The starting design is an 81-residue helical minibinder that lays its second helix across its target, a DUF6630 family protein from an unclassified Comamonas. All structures and binding outcomes here are computed, and none has been measured.

Target sequence, possibly one domain of the protein: MAFAQALVPDDAQGLWGEVQQALEHPAQYLDRFAAELANRGMNEPAHVTPWLALVEGLQWRGQNYELDWKLNMDDAIWALQQLKAVQQRALPLQALAGSAALGHDALLEAGDYLRSQGLSLVSIDIESDCYPLSVLETSAVAPLQALAQKVGGKLVVLHN

Starting binder: NSPRKFLQYVKGKKFSAEQTKQYMMLVLMLMIYLDQQLMDPNISEEEREELEEMLEEAEEAMEELEEQLEEAEEEEEEEEQ

The two are predicted to dock like this:
């Protein structure tokens, strides 16, 4: 319980401690975040990985947002509005309003818009039926994607 | 201060191939987080400089881990032969 402050936004030190705990002490991580992880069916230390801890920690801090694959453009806009990177930049999303795109296609269209702004829409993929969405500087994407592949992670860039 | 202590720990330690990959994943995740923090236009110049310095340290740690991974995989392949 001593580390139950999972929702402290922009806490780089706290996030890092959570990911390190997941790597080195997964049972402690699971106990600490049992309530948050129960919704994912994660109740064994073997289910805990540093990659998952990053995705969860980013989401708890508003830096990542998970969408169901059955999304429409309104859902995508709403998800982007929850991201601190979008909020803090006051990024206008009206260009996407009114689009009839669905599912993956909606994300590709949103990604194209973000690219026009020097940003990329990415999924920090955990091989689920959802999209854990994040936004990165476009110039950072290719190097980070190459590194993710080398370590067995997957960073998926969403654009046409 | 904890991310910098982590990066110093990683740079000073020799890991197995599997551990090296896991620590490379942690460094990669820190780099992703730092990139997201640098996108905030409201951070002070001092905060930006600190984030950029930490990102540079993370990149150096990643380069060292990549070299370590190649060495560890070569050693494991030689032992299997």
């Amino acid at each position: 319980m001593a580390f139950a402050q999972a929702l402290v936004p922009d806490d780089a030190q706290g996030l890092w401690g959570e990911v390190q705990q997941a790597l080195e002490h997964p049972a402690q991580y699971l106990d600490r975040f049992a309530a948050e992880l129960a919704n994912r069916g994660m109740n064994e230390p073997a289910h805990v990985t540093p990659w998952l801890a990053l995705v969860e920690g980013l989401q708890w801090r508003g830096q990542n947002y998970e969408l169901d694959w059955k999304l429409n453009m309104d859902d995508a806009i709403w998800a982007l509005q929850q991201l601190k990177a979008v909020q803090q930049r006051a990024l206008p999303l009206q260009a996407l309003a009114g689009s009839a795109a669905l599912g993956h296609d909606a994300l590709l269209e949103a990604g194209d818009y973000l690219r026009s702004q020097g940003l990329s829409l990415v999924s920090i993929d955990i091989e689920s039926d959802c999209y854990p969405l994040s936004v990165l500087e476009t110039s950072a994407v290719a190097p980070l994607q190459a590194l993710a592949q080398k370590v067995g992670g997957k960073l998926v860039v969403l654009h046409n | 201060n904890s991310p910098r202590k982590f990066l110093q720990y990683v740079k000073g330690k020799k890991f197995s191939a599997e551990q090296t990959k896991q620590y490379m994943m942690l460094v990669l995740m820190l780099m992703i987080y730092l990139d997201q923090q640098l996108m905030d236009p409201n951070i002070s110049e001092e905060e930006r400089e600190e984030l950029e310095e930490m990102l540079e340290e993370a990149e150096e740690a990643m380069e060292e881990l990549e070299e370590q991974l190649e060495e560890a995989e070569e050693e494991e392949e030689e032992e299997e032969q």

The middle of helix 2 is largely hydrophobic: binder M25, L26, M29 and L30 cover target W16, V19, L23, W51 and L54, while binder L28, M31 and I32 gather around target L144 and L147. On either side, binder Y23 hydrogen-bonds to target E24, and binder Q36 and Q37 to target Q63.

## Position 28

What does L28K do in the middle of helix 2?

It reduces predicted binding. The leucine rests against target L144, L147 and A148, and with lysine the binder has no reliable placement. Burying a charge in that nonpolar patch is probably costly.

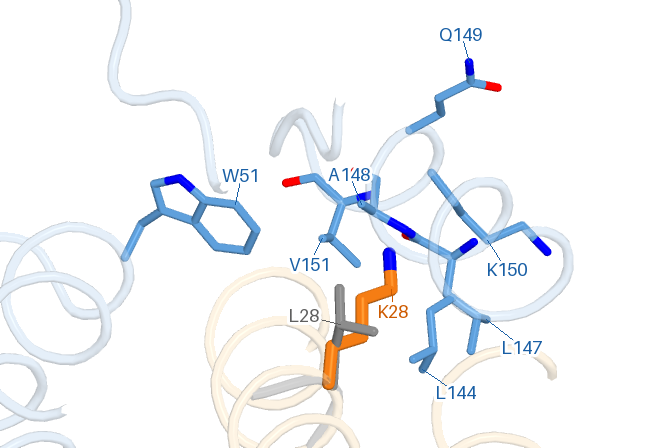
L28K laid onto the earlier pose near target L144, L147 and A148, with the old side chain gray, the new one orange and target residues blue. These views use one predicted model apiece and draw its polar contacts as dashes; some don't hold up in repeat predictions, and the text doesn't count them.

## Position 29

How does M29R, one residue along, fare?

This candidate underperforms in silico. Methionine lies against target W51 and L54, whereas arginine leaves the pose uncertain. Both are long and flexible, so the charged tip is the likely problem.

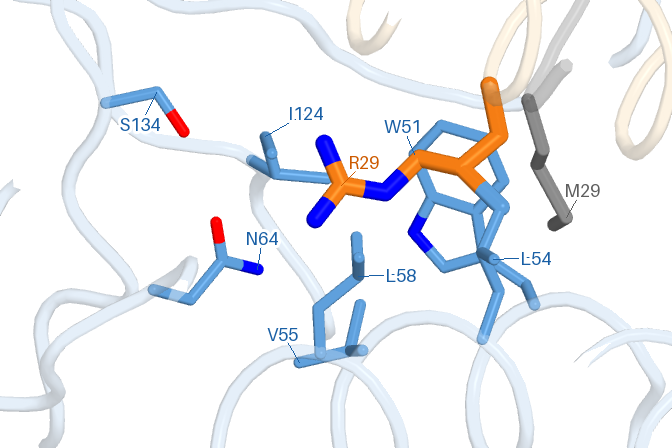
M29R with target W51, L54, V55 and L58.

## Position 69

Does L69H in helix 3 make a difference?

Predicted binding is essentially unchanged. The pose shifts, but neither leucine nor histidine keeps a lasting contact with the target, which may explain the tolerance. The substitution is not kept.

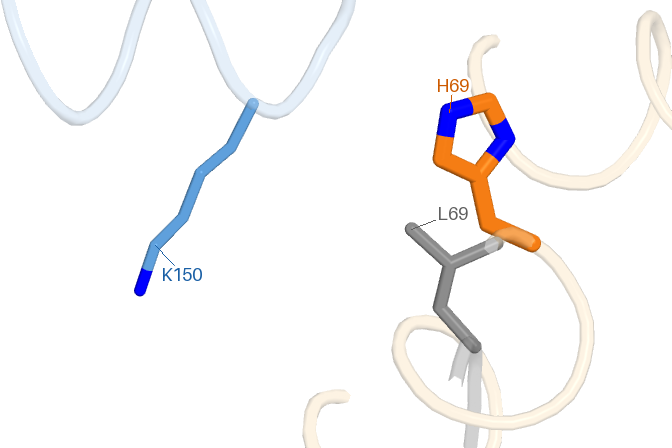
L69H with target K150.

## Position 66

What happens when E66R reverses a charge on helix 3?

Predicted affinity is lower. The glutamate grazes target L147 and K150, and no dependable pose emerges with arginine. Repulsion from the target's lysine is a plausible cause.

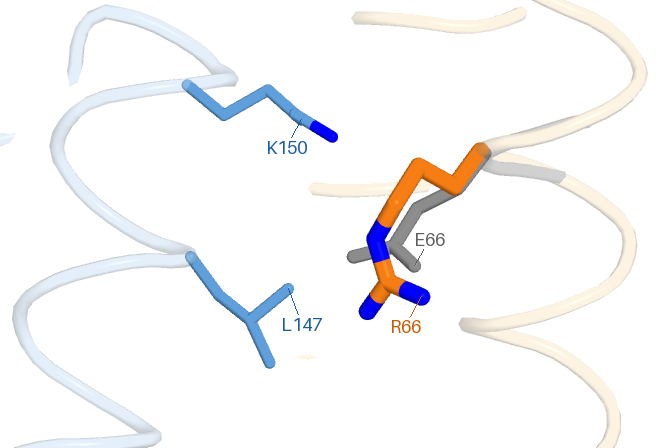
E66R laid onto the earlier pose, beside target L147 and K150.

## Position 37

What comes of Q37W, late in helix 2?

Predicted binding is reduced. Glutamine hydrogen-bonds to target Q63, while the tryptophan candidate cannot be placed with confidence. A bulky ring may be a poor substitute for the amide at this polar spot.

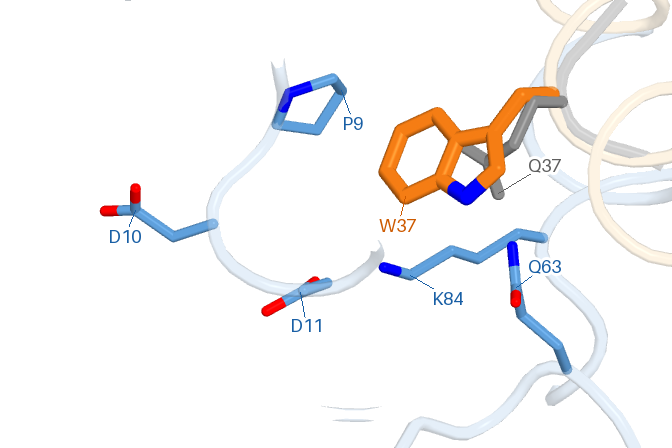
Q37W with target P9, D10, D11, Q63 and K84.

## Positions 23 and 31

How do Y23M and M31Y behave together in helix 2?

The pair underperforms in silico. Binder Y23 touches target L23 and hydrogen-bonds to target E24, and binder M31 meets target L144 and L147. The new pose is uncertain. Losing the hydroxyl at 23 or adding a rigid ring at 31 could each be responsible.

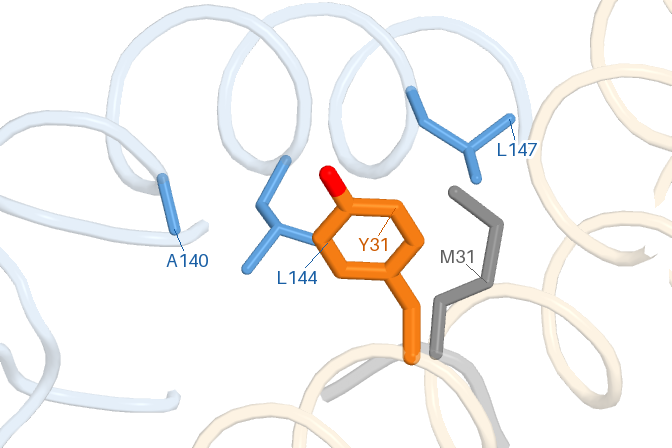
M31Y with target A140, L144 and L147.

## Positions 26 and 29

What if L26A accompanies M29R?

Predicted affinity falls below that of the best design so far, still the starting one. Binder L26 covers target V19 and L23, and binder M29 covers target W51 and L54; with both replaced, no clear pose forms. Alanine offers less nonpolar surface, but M29R underperforms alone, so the effect of L26A is unknown.

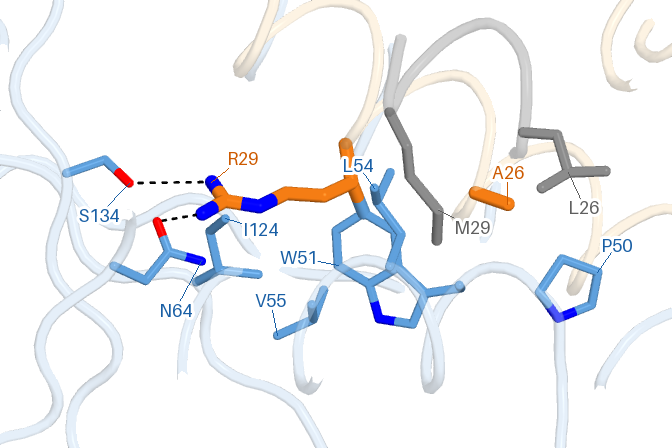
M29R and L26A with target P50, W51, L54 and V55.

## Positions 26 and 28

Where does L26I with L28N lead?

It leads to reduced predicted binding. The leucines contact target V19 and L23, and target L144, L147 and A148, respectively, and their replacements give no trustworthy pose. Isoleucine stays hydrophobic, making the polar asparagine the likelier cause, although this candidate does not separate them.

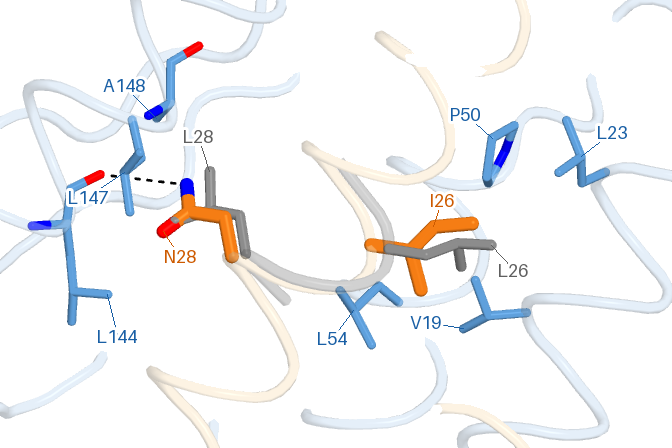
L26I and L28N with target V19, L23, L144 and L147.

## Positions 30 and 36

What is the effect of L30F plus Q36N in helix 2?

Predicted affinity is lower. Binder L30 leans on target W16, and binder Q36 hydrogen-bonds to target S134 and the backbone of target Q63. The candidate's placement is unresolved. Phenylalanine may crowd the tryptophan, or the shorter asparagine may fail to reach its partners.

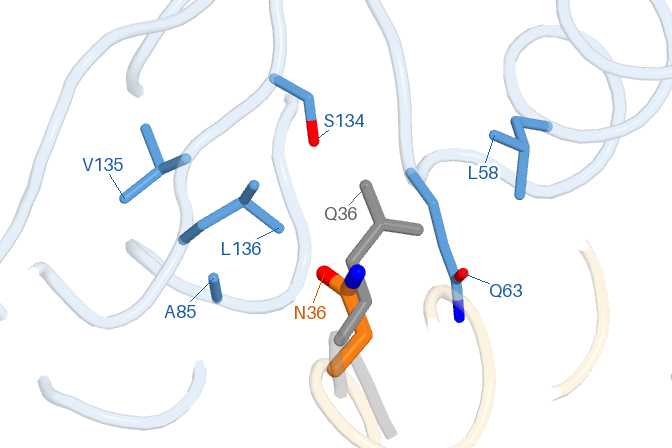
Q36N with target L58, Q63 and S134.

## Positions 31 and 40

How does M31W do alongside D40S, in the loop after helix 2?

The combination underperforms in silico. Binder M31 sits against target L144 and L147, and binder D40 against target Q88, but the candidate finds no convincing pose. Tryptophan's bulk could be at fault, as could the altered loop.

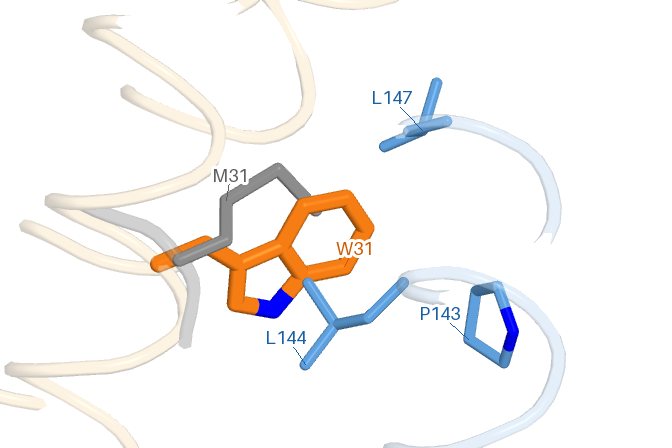
M31W with target P143, L144 and L147.

## Positions 3 and 9

What follows when P3E and Y9R put charges on helix 1?

Predicted binding is greatly improved, and this becomes the best design so far. Proline only brushes target A12, Q13 and W16, whereas glutamate hydrogen-bonds to that Q13 and rests against that W16. Tyrosine has no steady contact, whereas arginine forms a salt bridge with target E24. Helix 1 thus seems to become a firmer anchor, though neither substitution can be credited alone.

The pose also shifts. Binder F6 gains contact with target Q20 and E24, and binder M29 leaves target L54.

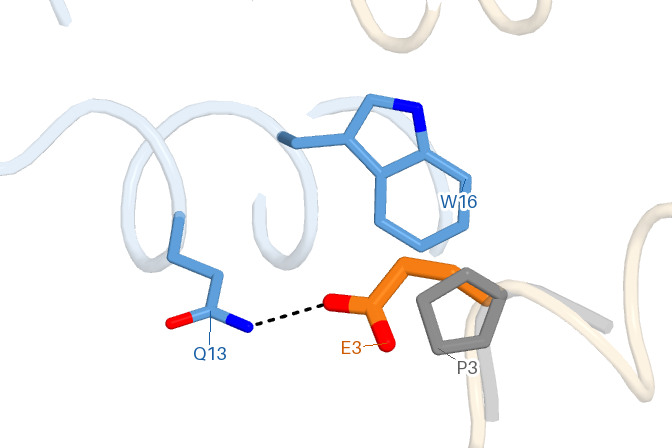
P3E with target Q13 and W16, the old binder laid onto the new pose.

## Position 28 again

With E3 and R9 carried forward, what does L28I do?

It outperforms the best design so far in silico and is kept. In the shifted pose, leucine and isoleucine both touch target L147, so the contacts do not explain the gain. Unlike the lysine and asparagine tried earlier, isoleucine preserves the nonpolar character, and its branching may fit better.

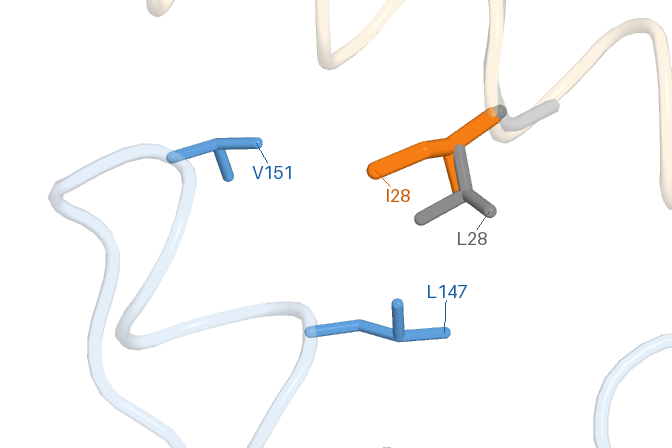
L28I with target L147 and V151.

## Position 21

Does K21R, early in helix 2, matter?

Predicted binding stays about the same, so lysine remains. Both side chains are long and positive, and both lie against target V151. Binder D35 picks up a contact with target M1 without evident benefit.

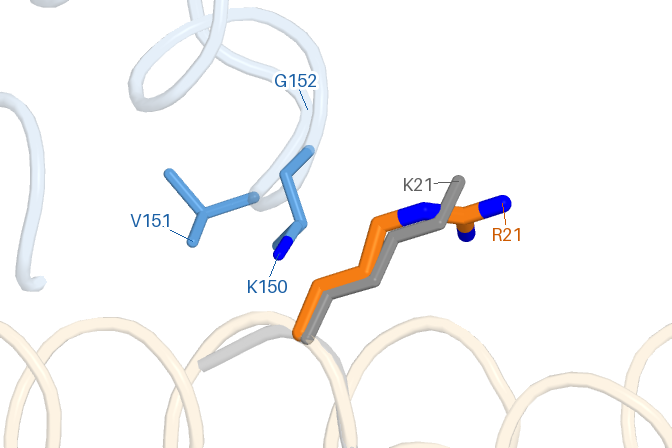
K21R with target K150, V151 and G152.

## Positions 6 and 32

What about F6Y in helix 1 together with I32G in helix 2?

Predicted affinity is much lower. Phenylalanine touches target W16, Q20 and E24, while tyrosine retains only the tryptophan. Isoleucine nestles against target M1, F3 and A4, while glycine merely skims target A4, Q5 and V8. Binder Y23 also loses its hydrogen bond and packing with target E24. Glycine removes a side chain and tends to destabilize helices, but the added hydroxyl at 6 may share the blame.

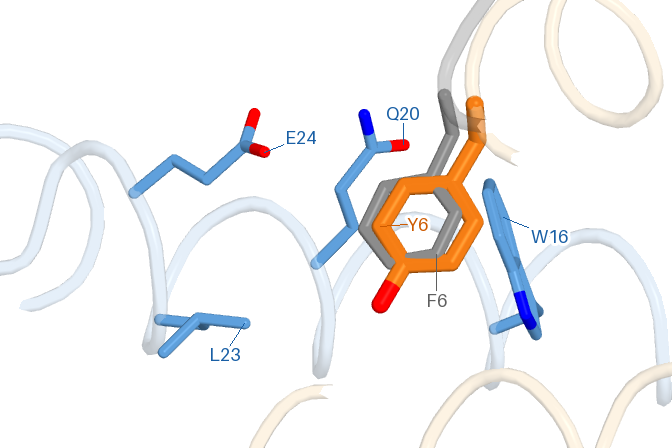
F6Y with target W16, Q20, L23 and E24.

## Positions 25 and 26

How does the binder respond to M25R and L26Q in helix 2?

Predicted binding is sharply reduced. Binder M25 fits against target P50, W51, L54 and V151. Binder L26 contacts target W16, V19, Q20 and L23, and its backbone hydrogen-bonds to that tryptophan. The candidate has no reliable pose, probably because charged and polar groups would have to shed water to enter this largely hydrophobic site.

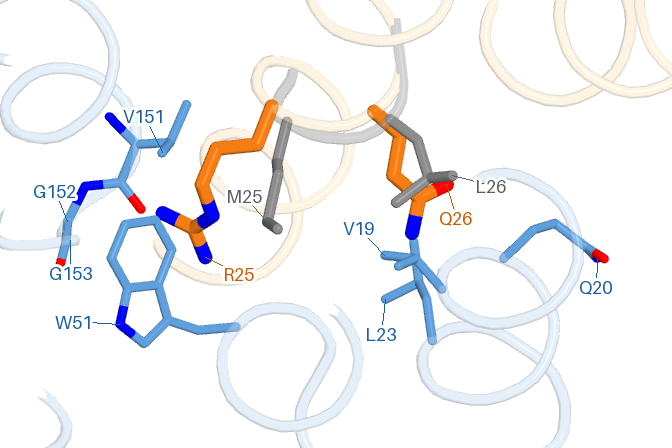
L26Q and M25R laid onto the earlier pose, near target V19, L23, W51 and V151.

## Positions 29 and 35

What do M29L and D35E, both in helix 2, bring?

Predicted affinity is higher, and both are carried forward. Methionine touches target L15, W16 and V19; leucine keeps the latter two and reaches target L54. Aspartate hardly meets target M1, whereas the longer glutamate lies against it and hydrogen-bonds to its backbone. Either substitution could drive the gain.

Elsewhere, hydrogen bonds appear between the backbone of binder I32 and target Q5, and between binder Q36 and the backbone of target V8, while binder Y33 meets target W16. Binder E3 loses its hydrogen bond to target Q13, and binder F6 its contact with target Q20.

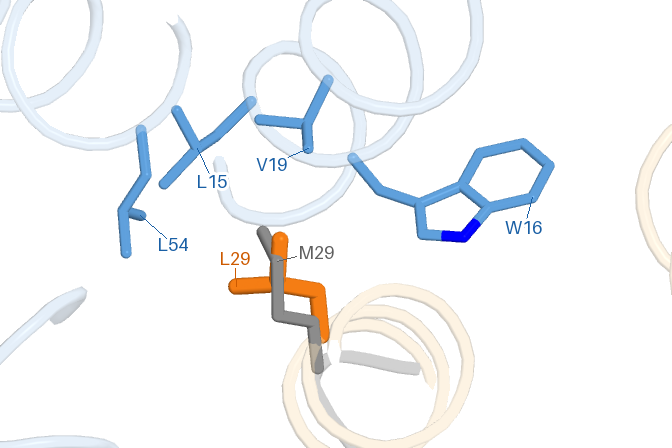
M29L with target L15, W16, V19 and L54.

## Positions 21 and 25

What happens when K21R is paired with M25L?

Predicted binding is roughly unchanged, and neither is adopted. Arginine touches target V151 as lysine does. Leucine keeps methionine's contacts with target P50, W51 and V151 but misses target L54, suggesting some latitude among nonpolar side chains at 25.

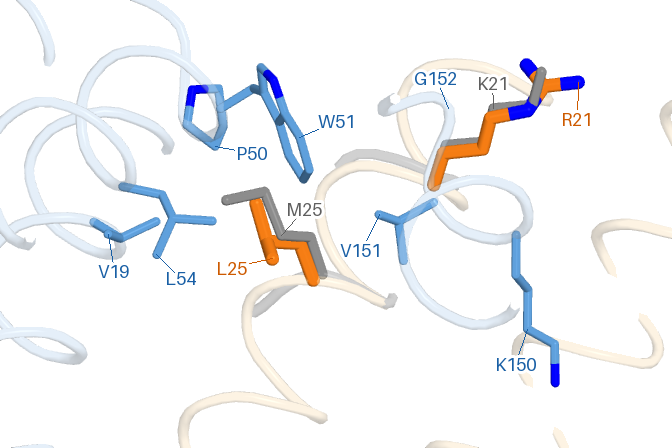
M25L and K21R with target P50, W51, L54 and V151.

## What the target wants

The best design overall carries P3E, Y9R, L28I, M29L and D35E. It far outperforms the starting design in silico, and its interface is predicted with confidence.

Final binder: NSERKFLQRVKGKKFSAEQTKQYMMLVILLMIYLEQQLMDPNISEEEREELEEMLEEAEEAMEELEEQLEEAEEEEEEEEQ

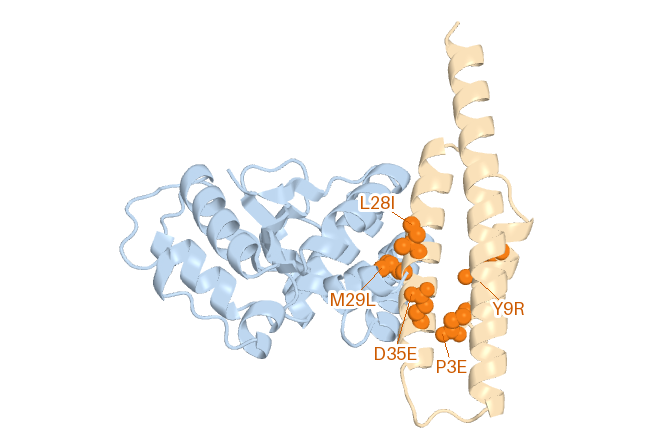
The whole final complex, with the target pale blue, the binder pale orange and side chains that differ from the start as orange spheres.

The predictions favor a hydrophobic core on helix 2. Methionine or leucine at binder position 25 covers target P50, W51 and V151. Leucines at 26, 29 and 30 surround target W16, isoleucine at 28 meets target M1 and L147, and isoleucine at 32 meets target A4. From helix 1, binder E3 and F6 also lie against target W16.

Around that core, they favor polar side chains long enough to reach a partner. Binder R9 and Y23 engage target E24, binder Y33 hydrogen-bonds to target Q13, and binder E35 and Q36 bond to backbone near the start of the target chain. Binder E66 forms a salt bridge with target K150. The largest predicted gain comes from E3 and R9 together.

The predictions argue against positive charge at binder positions 28, 29 and 66, and tryptophan at 37, all tested before helix 1 gains its new contacts. On the less direct evidence of paired substitutions, they also disfavor polar or charged residues at 25, 26 and 28, aromatic rings at 30 and 31, and glycine at 32 combined with tyrosine at 6.